User: What surface does this minibinder cover on its target, a CCHC-type zinc finger protein from Anthemideae, or possibly one domain of it?

Target: MTTSVGNNSVLRSFFEKQKLTGPNFIDWYRQLRIILSAEDKETYLEHPIPAAPVATPGHPVLPETLAAHTAWVKGSKDIAAFMLMTMDLEIQRNLTHLGAYDMLQELKTMFAQQAEQELLQTAREFHSCKQEEGFRESGRF

Starting binder: DSEIRRFARNIKNMPAEMAKYLKSFIEKTLERINEEDEEEREFRKMLEKLIEVAEKKIEEAESN

The two are predicted to dock like this:
Amino acid sequence: MTTSVGNNSVLRSFFEKQKLTGPNFIDWYRQLRIILSAEDKETYLEHPIPAAPVATPGHPVLPETLAAHTAWVKGSKDIAAFMLMTMDLEIQRNLTHLGAYDMLQELKTMFAQQAEQELLQTAREFHSCKQEEGFRESGRF
Amino acid sequence: DSEIRRFARNIKNMPAEMAKYLKSFIEKTLERINEEDEEEREFRKMLEKLIEVAEKKIEEAESN
């Protein structure tokens, strides 16, 4: 695969600046997708590892089918290992055996709700500050 | 340097099977880096160090 020099710069920046901590999940995920898109590897985040092909009587598994499945497993696990390396140790627990898709789903469960709640809390505080100022003036009557 | 320690700790905590996949990922990344590019020199050194850490993790697990 011939990838442009720009991909190396983004990957280097990700190593140097992005560590998955929880609150930065959305930004970490966005950067991860950029890195993977440049190498046409986003599919490993979007789909689980397919079921292993199974031979049946009179219908052996074609070598190409087996090779494609093997490549899929390796591609998913390579990315999962990279994701693990970028996490705080406390986050890695119970993720260390997953492929990339399943690992991402677990991370979404852990952190996307929290990130959404932090965004809603910030917006709520802004609106509540305006509402409380109005209520306080009204209550001074 | 503090990033290398963080990554090394993460590699040591992962299963040896995952360390093998990580080593492969980093080796492919290293092959794509232009050796003549000074901006990438420190990144290359970091990647080479991480490969060494992964190899040690794999060796330790295989001896048990």
């Amino acid at each position: 695969m011939t990838t442009s020099v720009g991909n190396n710069s983004v990957l280097r920046s990700f190593f140097e600046k992005q560590k998955l901590t929880g609150p930065n999940f959305i930004d970490w995920y966005r950067q991860l997708r950029i890195i993977l898109s440049a190498e046409d590897k986003e599919t490993y985040l979007e789909h689980p590892i397919p079921a292993a092909p199974v031979a049946t009587p009179g219908h052996p598994v074609l070598p190409e089918t087996l090779a494609a499945h093997t490549a899929w497993v390796k591609g998913s696990k390579d990315i999962a290992a990279f994701m693990l390396m970028t996490m705080d140790l406390e986050i890695q627990r119970n993720l260390t055996h997953l492929g990339a898709y399943d690992m991402l789903q677990e991370l979404k469960t852990m952190f996307a709700q929290q990130a959404e709640q932090e965004l809603l809390q910030t917006a709520r505080e802004f609106h509540s500050c305006k509402q409380e100022e109005g209520f306080r003036e009204s209550g001074r009557f | 340097d503090s990033e290398i320690r963080r990554f090394a700790r993460n590699i040591k905590n992962m299963p040896a099977e995952m360390a093998k996949y990580l080593k492969s990922f980093i080796e492919k990344t290293l092959e794509r880096i232009n050796e003549e590019d000074e901006e990438e020199r420190e990144f290359r050194k970091m990647l080479e160090k991480l490969i060494e850490v992964a190899e040690k993790k794999i060796e330790e697990a295989e001896s048990n």

Reply: It covers a mostly helical surface, where the target's nonpolar F15, A81, F82 and M85 are bordered by its charged R12, E39, K74 and D78. All three binder helices make contact. Each effect described here is computed from a predicted structure, so neither structures nor outcomes are measured. Every design is compared with the working design, meaning the best so far.

User: What would you expect from F7R+L47F in the starting binder?

Reply: Expect much weaker binding. Originally, binder F7 in helix 1 rests against target F15 and M85, and binder L47 in helix 3 also meets F15. The variant cannot be placed reliably. Disturbing the nonpolar cover over F15 may be responsible, but neither replacement is isolated.

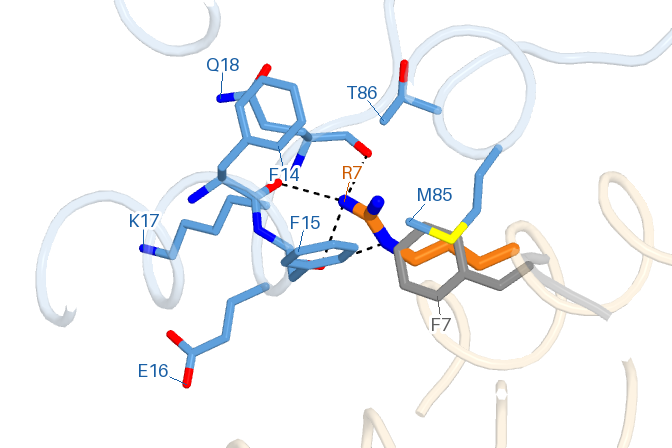
F7R is shown with the old side chain gray, the new one orange, and target residues, including F15, Q18 and M85, blue. Here and below, any dashes link polar atoms that lie close in one sampled model; the text goes by what most predictions agree on, which may be fewer bonds.

User: Consider L22R+E40D. Does it raise, lower or preserve binding?

Reply: It sharply lowers predicted binding. Binder L22 in helix 2 lies against target A81 and M85, while binder E40 in helix 3 forms a salt bridge with target R12. The new contacts are uncertain. Aspartate keeps its predecessor's charge, so a long, charged arginine facing a nonpolar patch seems the likelier problem.

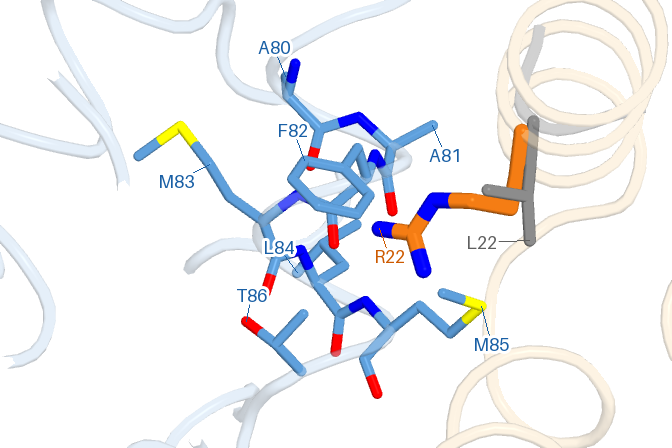
L22R is overlaid on the earlier pose, near target A81, F82 and M85.

User: How does F7E+L22E look for binding?

Reply: Poor; modelled binding deteriorates greatly, and no dependable arrangement emerges. Both original side chains touch target M85. Glutamates would bring two negative charges to that greasy surface, where shedding their water is probably costly.

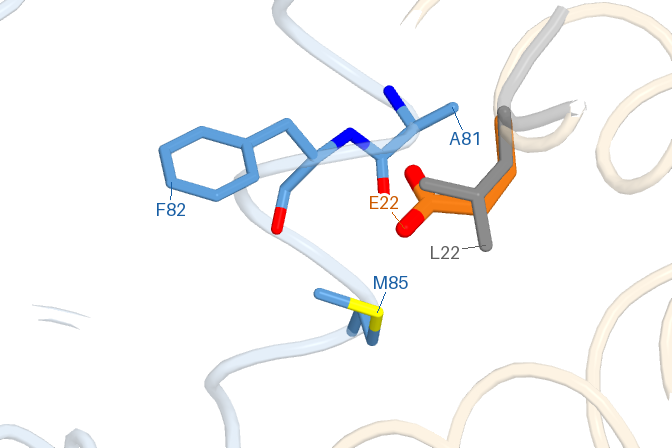
L22E is superimposed on the earlier pose beside target A81, F82 and M85.

User: Is F7W+R32M better, worse or the same as the working design?

Reply: Worse, by prediction. Tryptophan keeps the contacts with target F15 and M85 and adds E16. In binder helix 2, methionine retains R32's backbone hydrogen bond to target N8, but merely rests against target E39 where arginine forms a salt bridge. Either the lost charge pair or the bulkier ring could account for the decline.

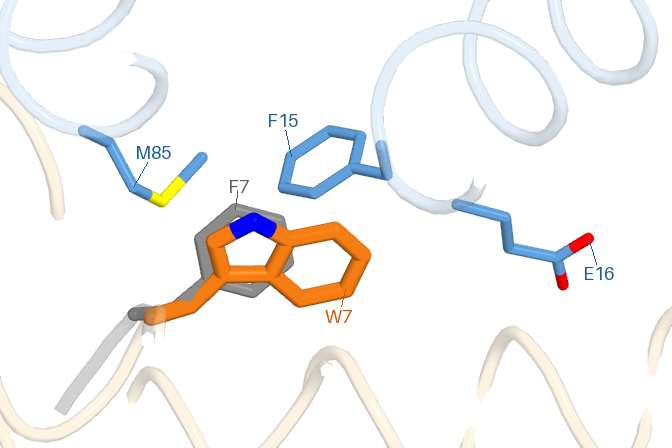
F7W appears with target F15, E16 and M85.

User: What would you expect from E3L?

Reply: Expect roughly unchanged binding. Binder E3 in helix 1 touches target E16. Leucine reaches target F15 as well, and binder M14 picks up target M85, but this extra packing brings no evident benefit. The starting binder remains the working design.

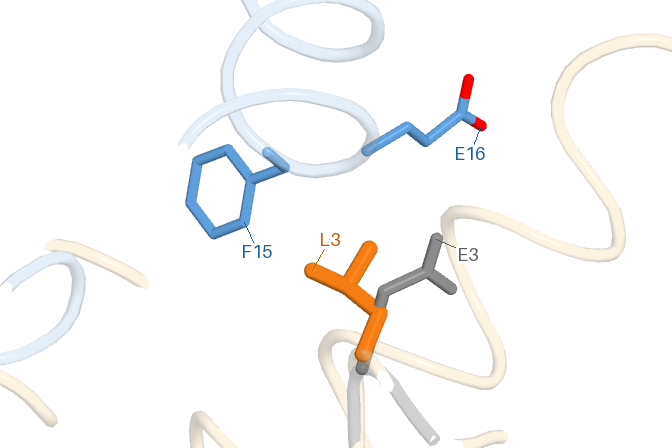
E3L is drawn beside target F15 and E16.

User: Take P15S+L22I. Does binding rise, fall or hold?

Reply: It falls steeply in the prediction, leaving no trustworthy placement. Binder P15, in the loop between the first two helices, touches target T96. Serine may loosen that loop, while isoleucine, branching closer to the backbone than leucine, may fit awkwardly against target A81 and M85.

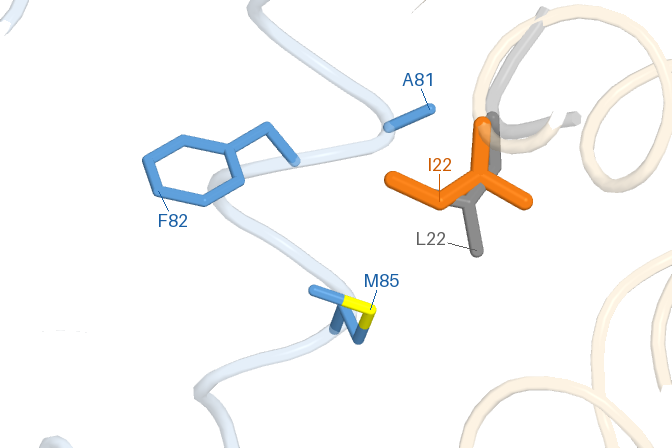
L22I is shown with target A81, F82 and M85.

User: How does F25Y+E40K look?

Reply: Unfavorable; computed binding declines. Binder F25 in helix 2 contacts target D78 and F82. Tyrosine keeps both, adds target I79 and hydrogen-bonds to target E39, while binder M14 gains target M85. Lysine at binder position 40, however, loses the salt bridge to target R12 and only grazes N8. The charge reversal plausibly outweighs the gains.

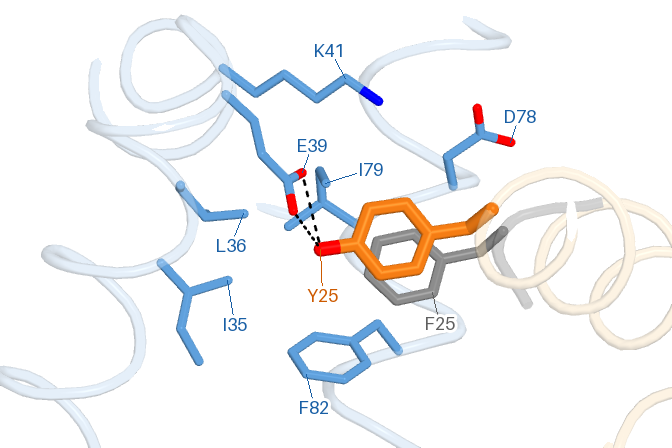
F25Y appears among target E39, D78, I79 and F82.

User: Is N10F better, worse or the same?

Reply: Far worse, as modelled. Binder N10 in helix 1 hydrogen-bonds to target Q92 and to the backbone of target M85 and M87. A phenyl ring needs more room and cannot reproduce an amide's bonds, which probably explains why this design finds no convincing fit.

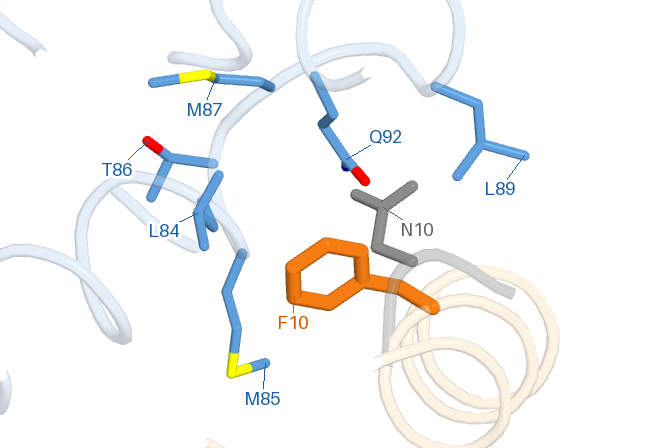
N10F is drawn with target M85, M87 and Q92.

User: What should I expect from E40I alone?

Reply: Weaker binding is expected. Isoleucine touches target N8 but gives up the salt bridge with target R12. With nothing else replaced, this suggests that the negative charge at binder position 40 is useful.

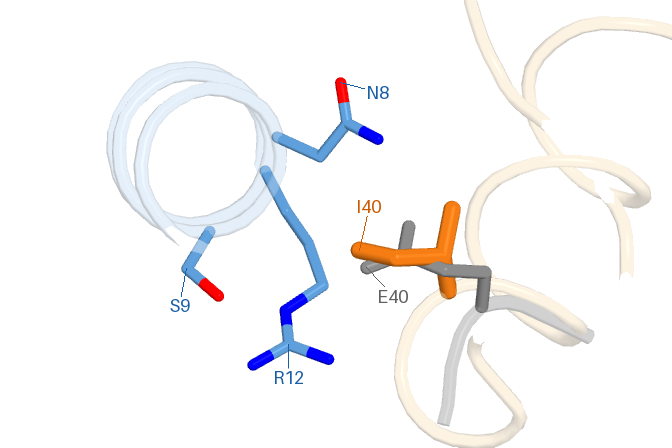
E40I is shown near target N8, S9 and R12.

User: Consider P15E+Y21W. What happens to binding?

Reply: Predicted binding drops heavily. Binder Y21 in helix 2 lies along target K74, K77 and D78, and binder P15 meets target T96. The variant's contacts are unresolved. Tryptophan could be too bulky, or the loop could need proline's rigidity.

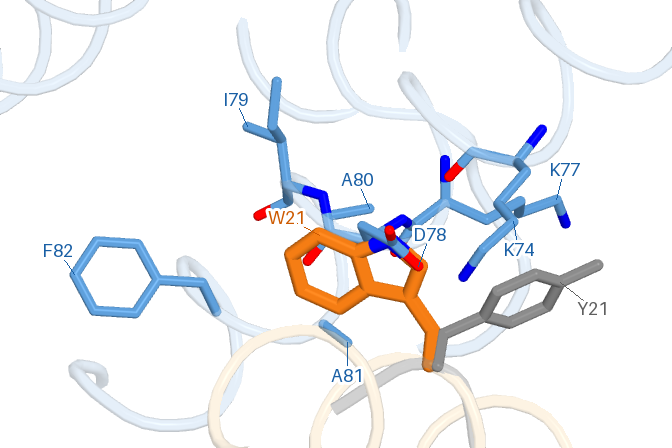
Y21W is laid over the earlier pose beside target K74, K77 and D78.

User: How does Y21L look by itself?

Reply: Very poor; modelled binding is much weaker, with no reliable docking position. Leucine lacks tyrosine's flat ring and polar tip, which presumably suit the long, charged side chains of target K74 and K77 and the neighboring D78.

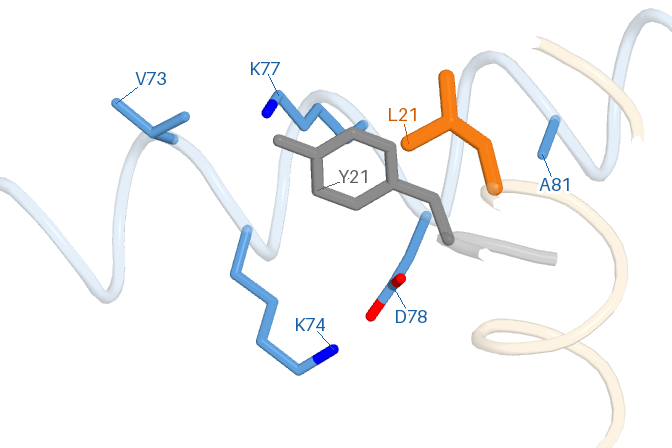
Y21L appears with target K74, K77 and D78.

User: Is I11F+L50A better, worse or the same?

Reply: It is predicted to be much worse. In helix 1, phenylalanine keeps binder I11's contact with target M85, but in helix 3, alanine loses binder L50's contact with target F15. Other contacts shift too: binder N10 loses its bond to target M87, and binder R9 approaches the similarly positive target K19. Both crowding and lost packing may contribute.

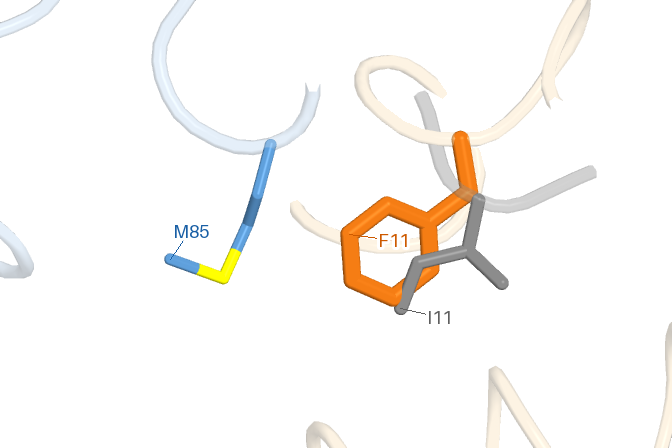
I11F is shown beside target M85.

User: What would you expect from L22A+K28N?

Reply: Expect stronger binding. Both replacements are in helix 2. Alanine only brushes target A81 and M85, where leucine packs against them. Asparagine removes a positive charge near target K74 and lightly touches D78. Meanwhile, binder S24 gains a hydrogen bond to target D78, and binder I26 and F7 reach target M85 and T86, respectively. Less bulk and less repulsion may let the helix settle, though their contributions cannot be separated. This becomes the working design.

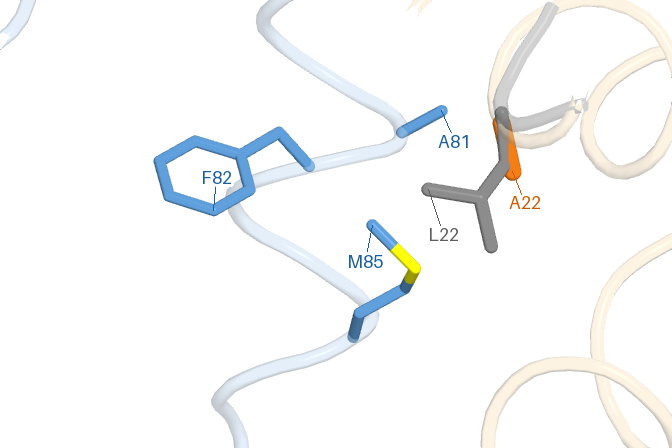
L22A is drawn with target A81, F82 and M85.

User: Consider adding E3P. Does it raise, lower or preserve binding?

Reply: It raises predicted binding, and the working design takes it on. Proline touches target E16 just as glutamate does. Binder M18 gains target T96, and binder R6 no longer sits near the positive target K19. Proline may steady the start of helix 1. Removing the charge seems insufficient as an explanation, since leucine also does that in the starting binder without benefit.

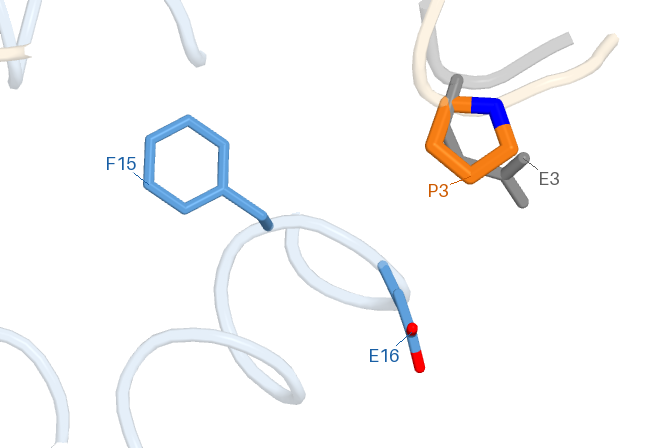
E3P appears beside target F15 and E16.

User: How does F7R+Y21H look?

Reply: Promising: computed binding improves, and both replacements join the working design. Arginine keeps phenylalanine's contact with target F15 and trades its other packing for hydrogen bonds to the backbone of target F15, Q18 and M85. Histidine preserves tyrosine's contacts with target K74, K77 and D78 and adds a hydrogen bond to D78. Binder R6 gains a bond to the backbone of target E16, while binder N10 loses its bond to target M85.

F7R also occurs in the much poorer F7R+L47F design, so its effect may depend on the surrounding sequence, or L47F may be the liability there. Neither replacement here can take sole credit.

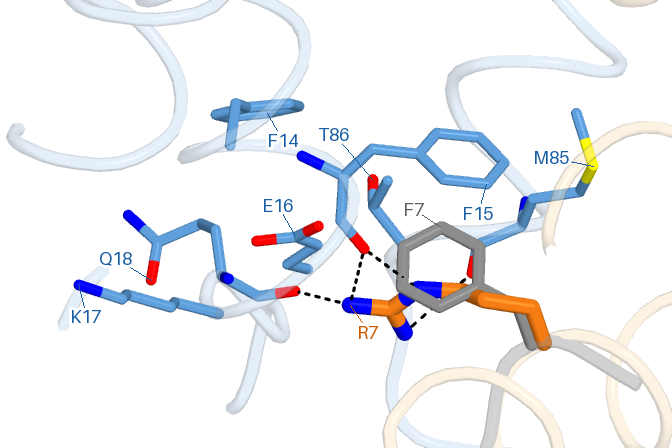
F7R is shown among target F15, Q18 and M85.

User: Is E40D better, worse or the same as this working design?

Reply: About the same in the prediction, so it is not kept. The shorter acid still forms the salt bridge with target R12. That supports L22R as the trouble in L22R+E40D, although the background now differs.

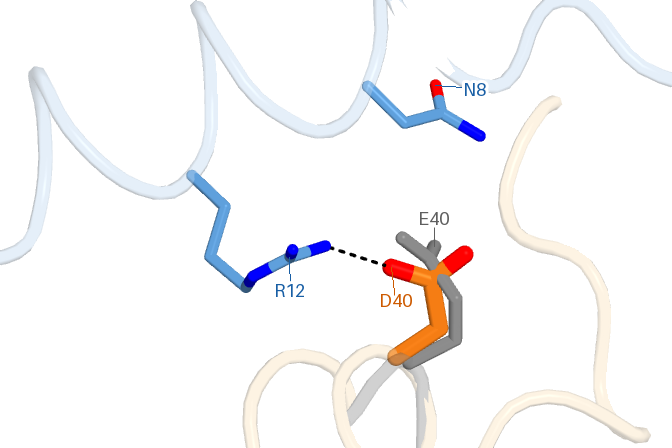
E40D is drawn near target N8 and R12.

User: What would you expect from S24K+F25Y?

Reply: Expect little change in binding. In helix 2, lysine exchanges serine's hydrogen bonds to target K74 and D78 for simple contact with D78. Tyrosine keeps the ring against target I79 and F82 and adds a hydrogen bond to target E39. Gain and loss may cancel, or both may be small. The working design stands.

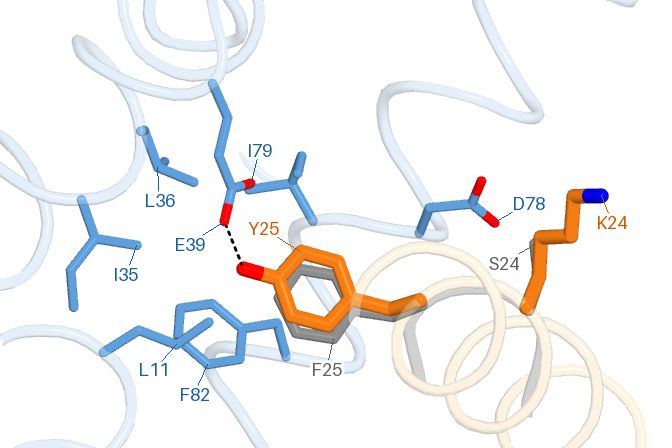
S24K+F25Y appears with target E39, D78, I79 and F82.

User: Take S24A+R32K. Does binding rise, fall or hold?

Reply: It roughly holds, as modelled, and neither replacement is adopted. Alanine gives up the hydrogen bonds to target K74 and D78, suggesting that they are dispensable. Lysine preserves the salt bridge to target E39, though the backbone bond to target N8 goes. The binder's own E39 also loses a salt bridge with target R12.

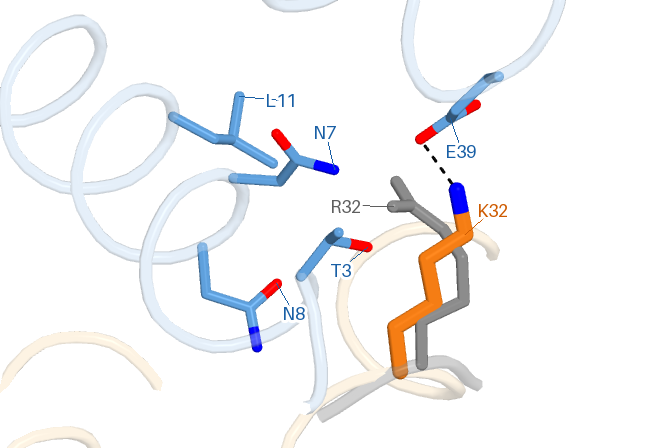
R32K is shown with target N8, L11 and E39.

User: How does E40R+L47I look?

Reply: Poor; predicted binding deteriorates severely. Neither new side chain in helix 3 stays in contact, so the salt bridge from position 40 to target R12 and the packing from position 47 against target F15 both disappear. Binder N10 also regains its bond to target M85 but loses one to Q92. Charge reversal and altered shape could each contribute.

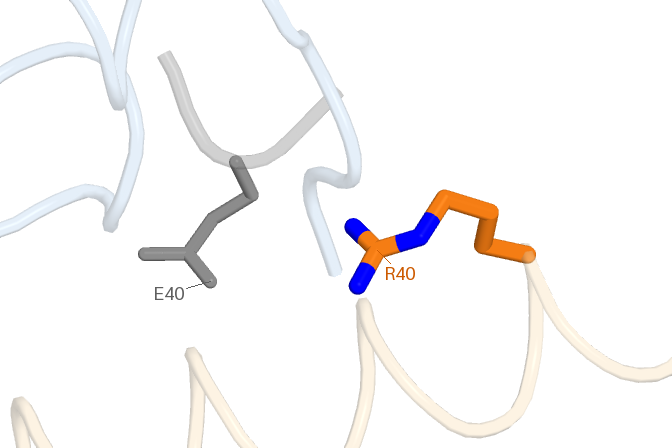
E40R is shown with the old binder overlaid on the new pose and no target residue near enough to draw.

User: Which design is best overall?

Reply: The one carrying E3P+F7R+Y21H+L22A+K28N. Its interface is modelled with confidence, and its predicted binding is far better than the starting binder's.

Final binder: DSPIRRRARNIKNMPAEMAKHAKSFIENTLERINEEDEEEREFRKMLEKLIEVAEKKIEEAESN

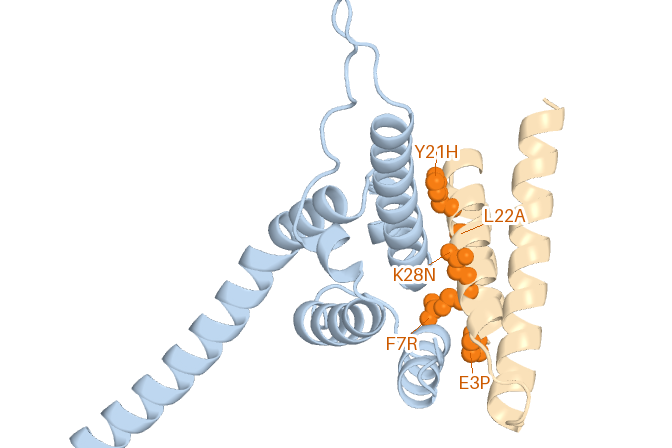
The whole final complex has the target in pale blue, the binder in pale orange, and side chains that differ from the start as orange spheres.

User: What does this target want from a binder?

Reply: The predictions favor nonpolar packing combined with well-placed hydrogen bonds. Binder F43, M46, L47 and L50 cover target F15, binder I11, M14, A22 and I26 gather around target M85, and an aromatic ring at binder position 25 meets target F82. Binder N10 supplies a compact amide for target M87 and Q92.

On the binder, they also favor proline at 3, arginine at 7 together with histidine at 21, and a small residue at 22 together with a neutral one at 28. An acid at 40 suits target R12, and a positive side chain at 32 appears to suit target E39. Binder position 24 seems tolerant.

They argue against phenylalanine at binder position 10, leucine at 21 and losing the acid at 40. On the less certain evidence of paired replacements, they also discourage charge or isoleucine at 22 and disturbing the leucines that cover target F15.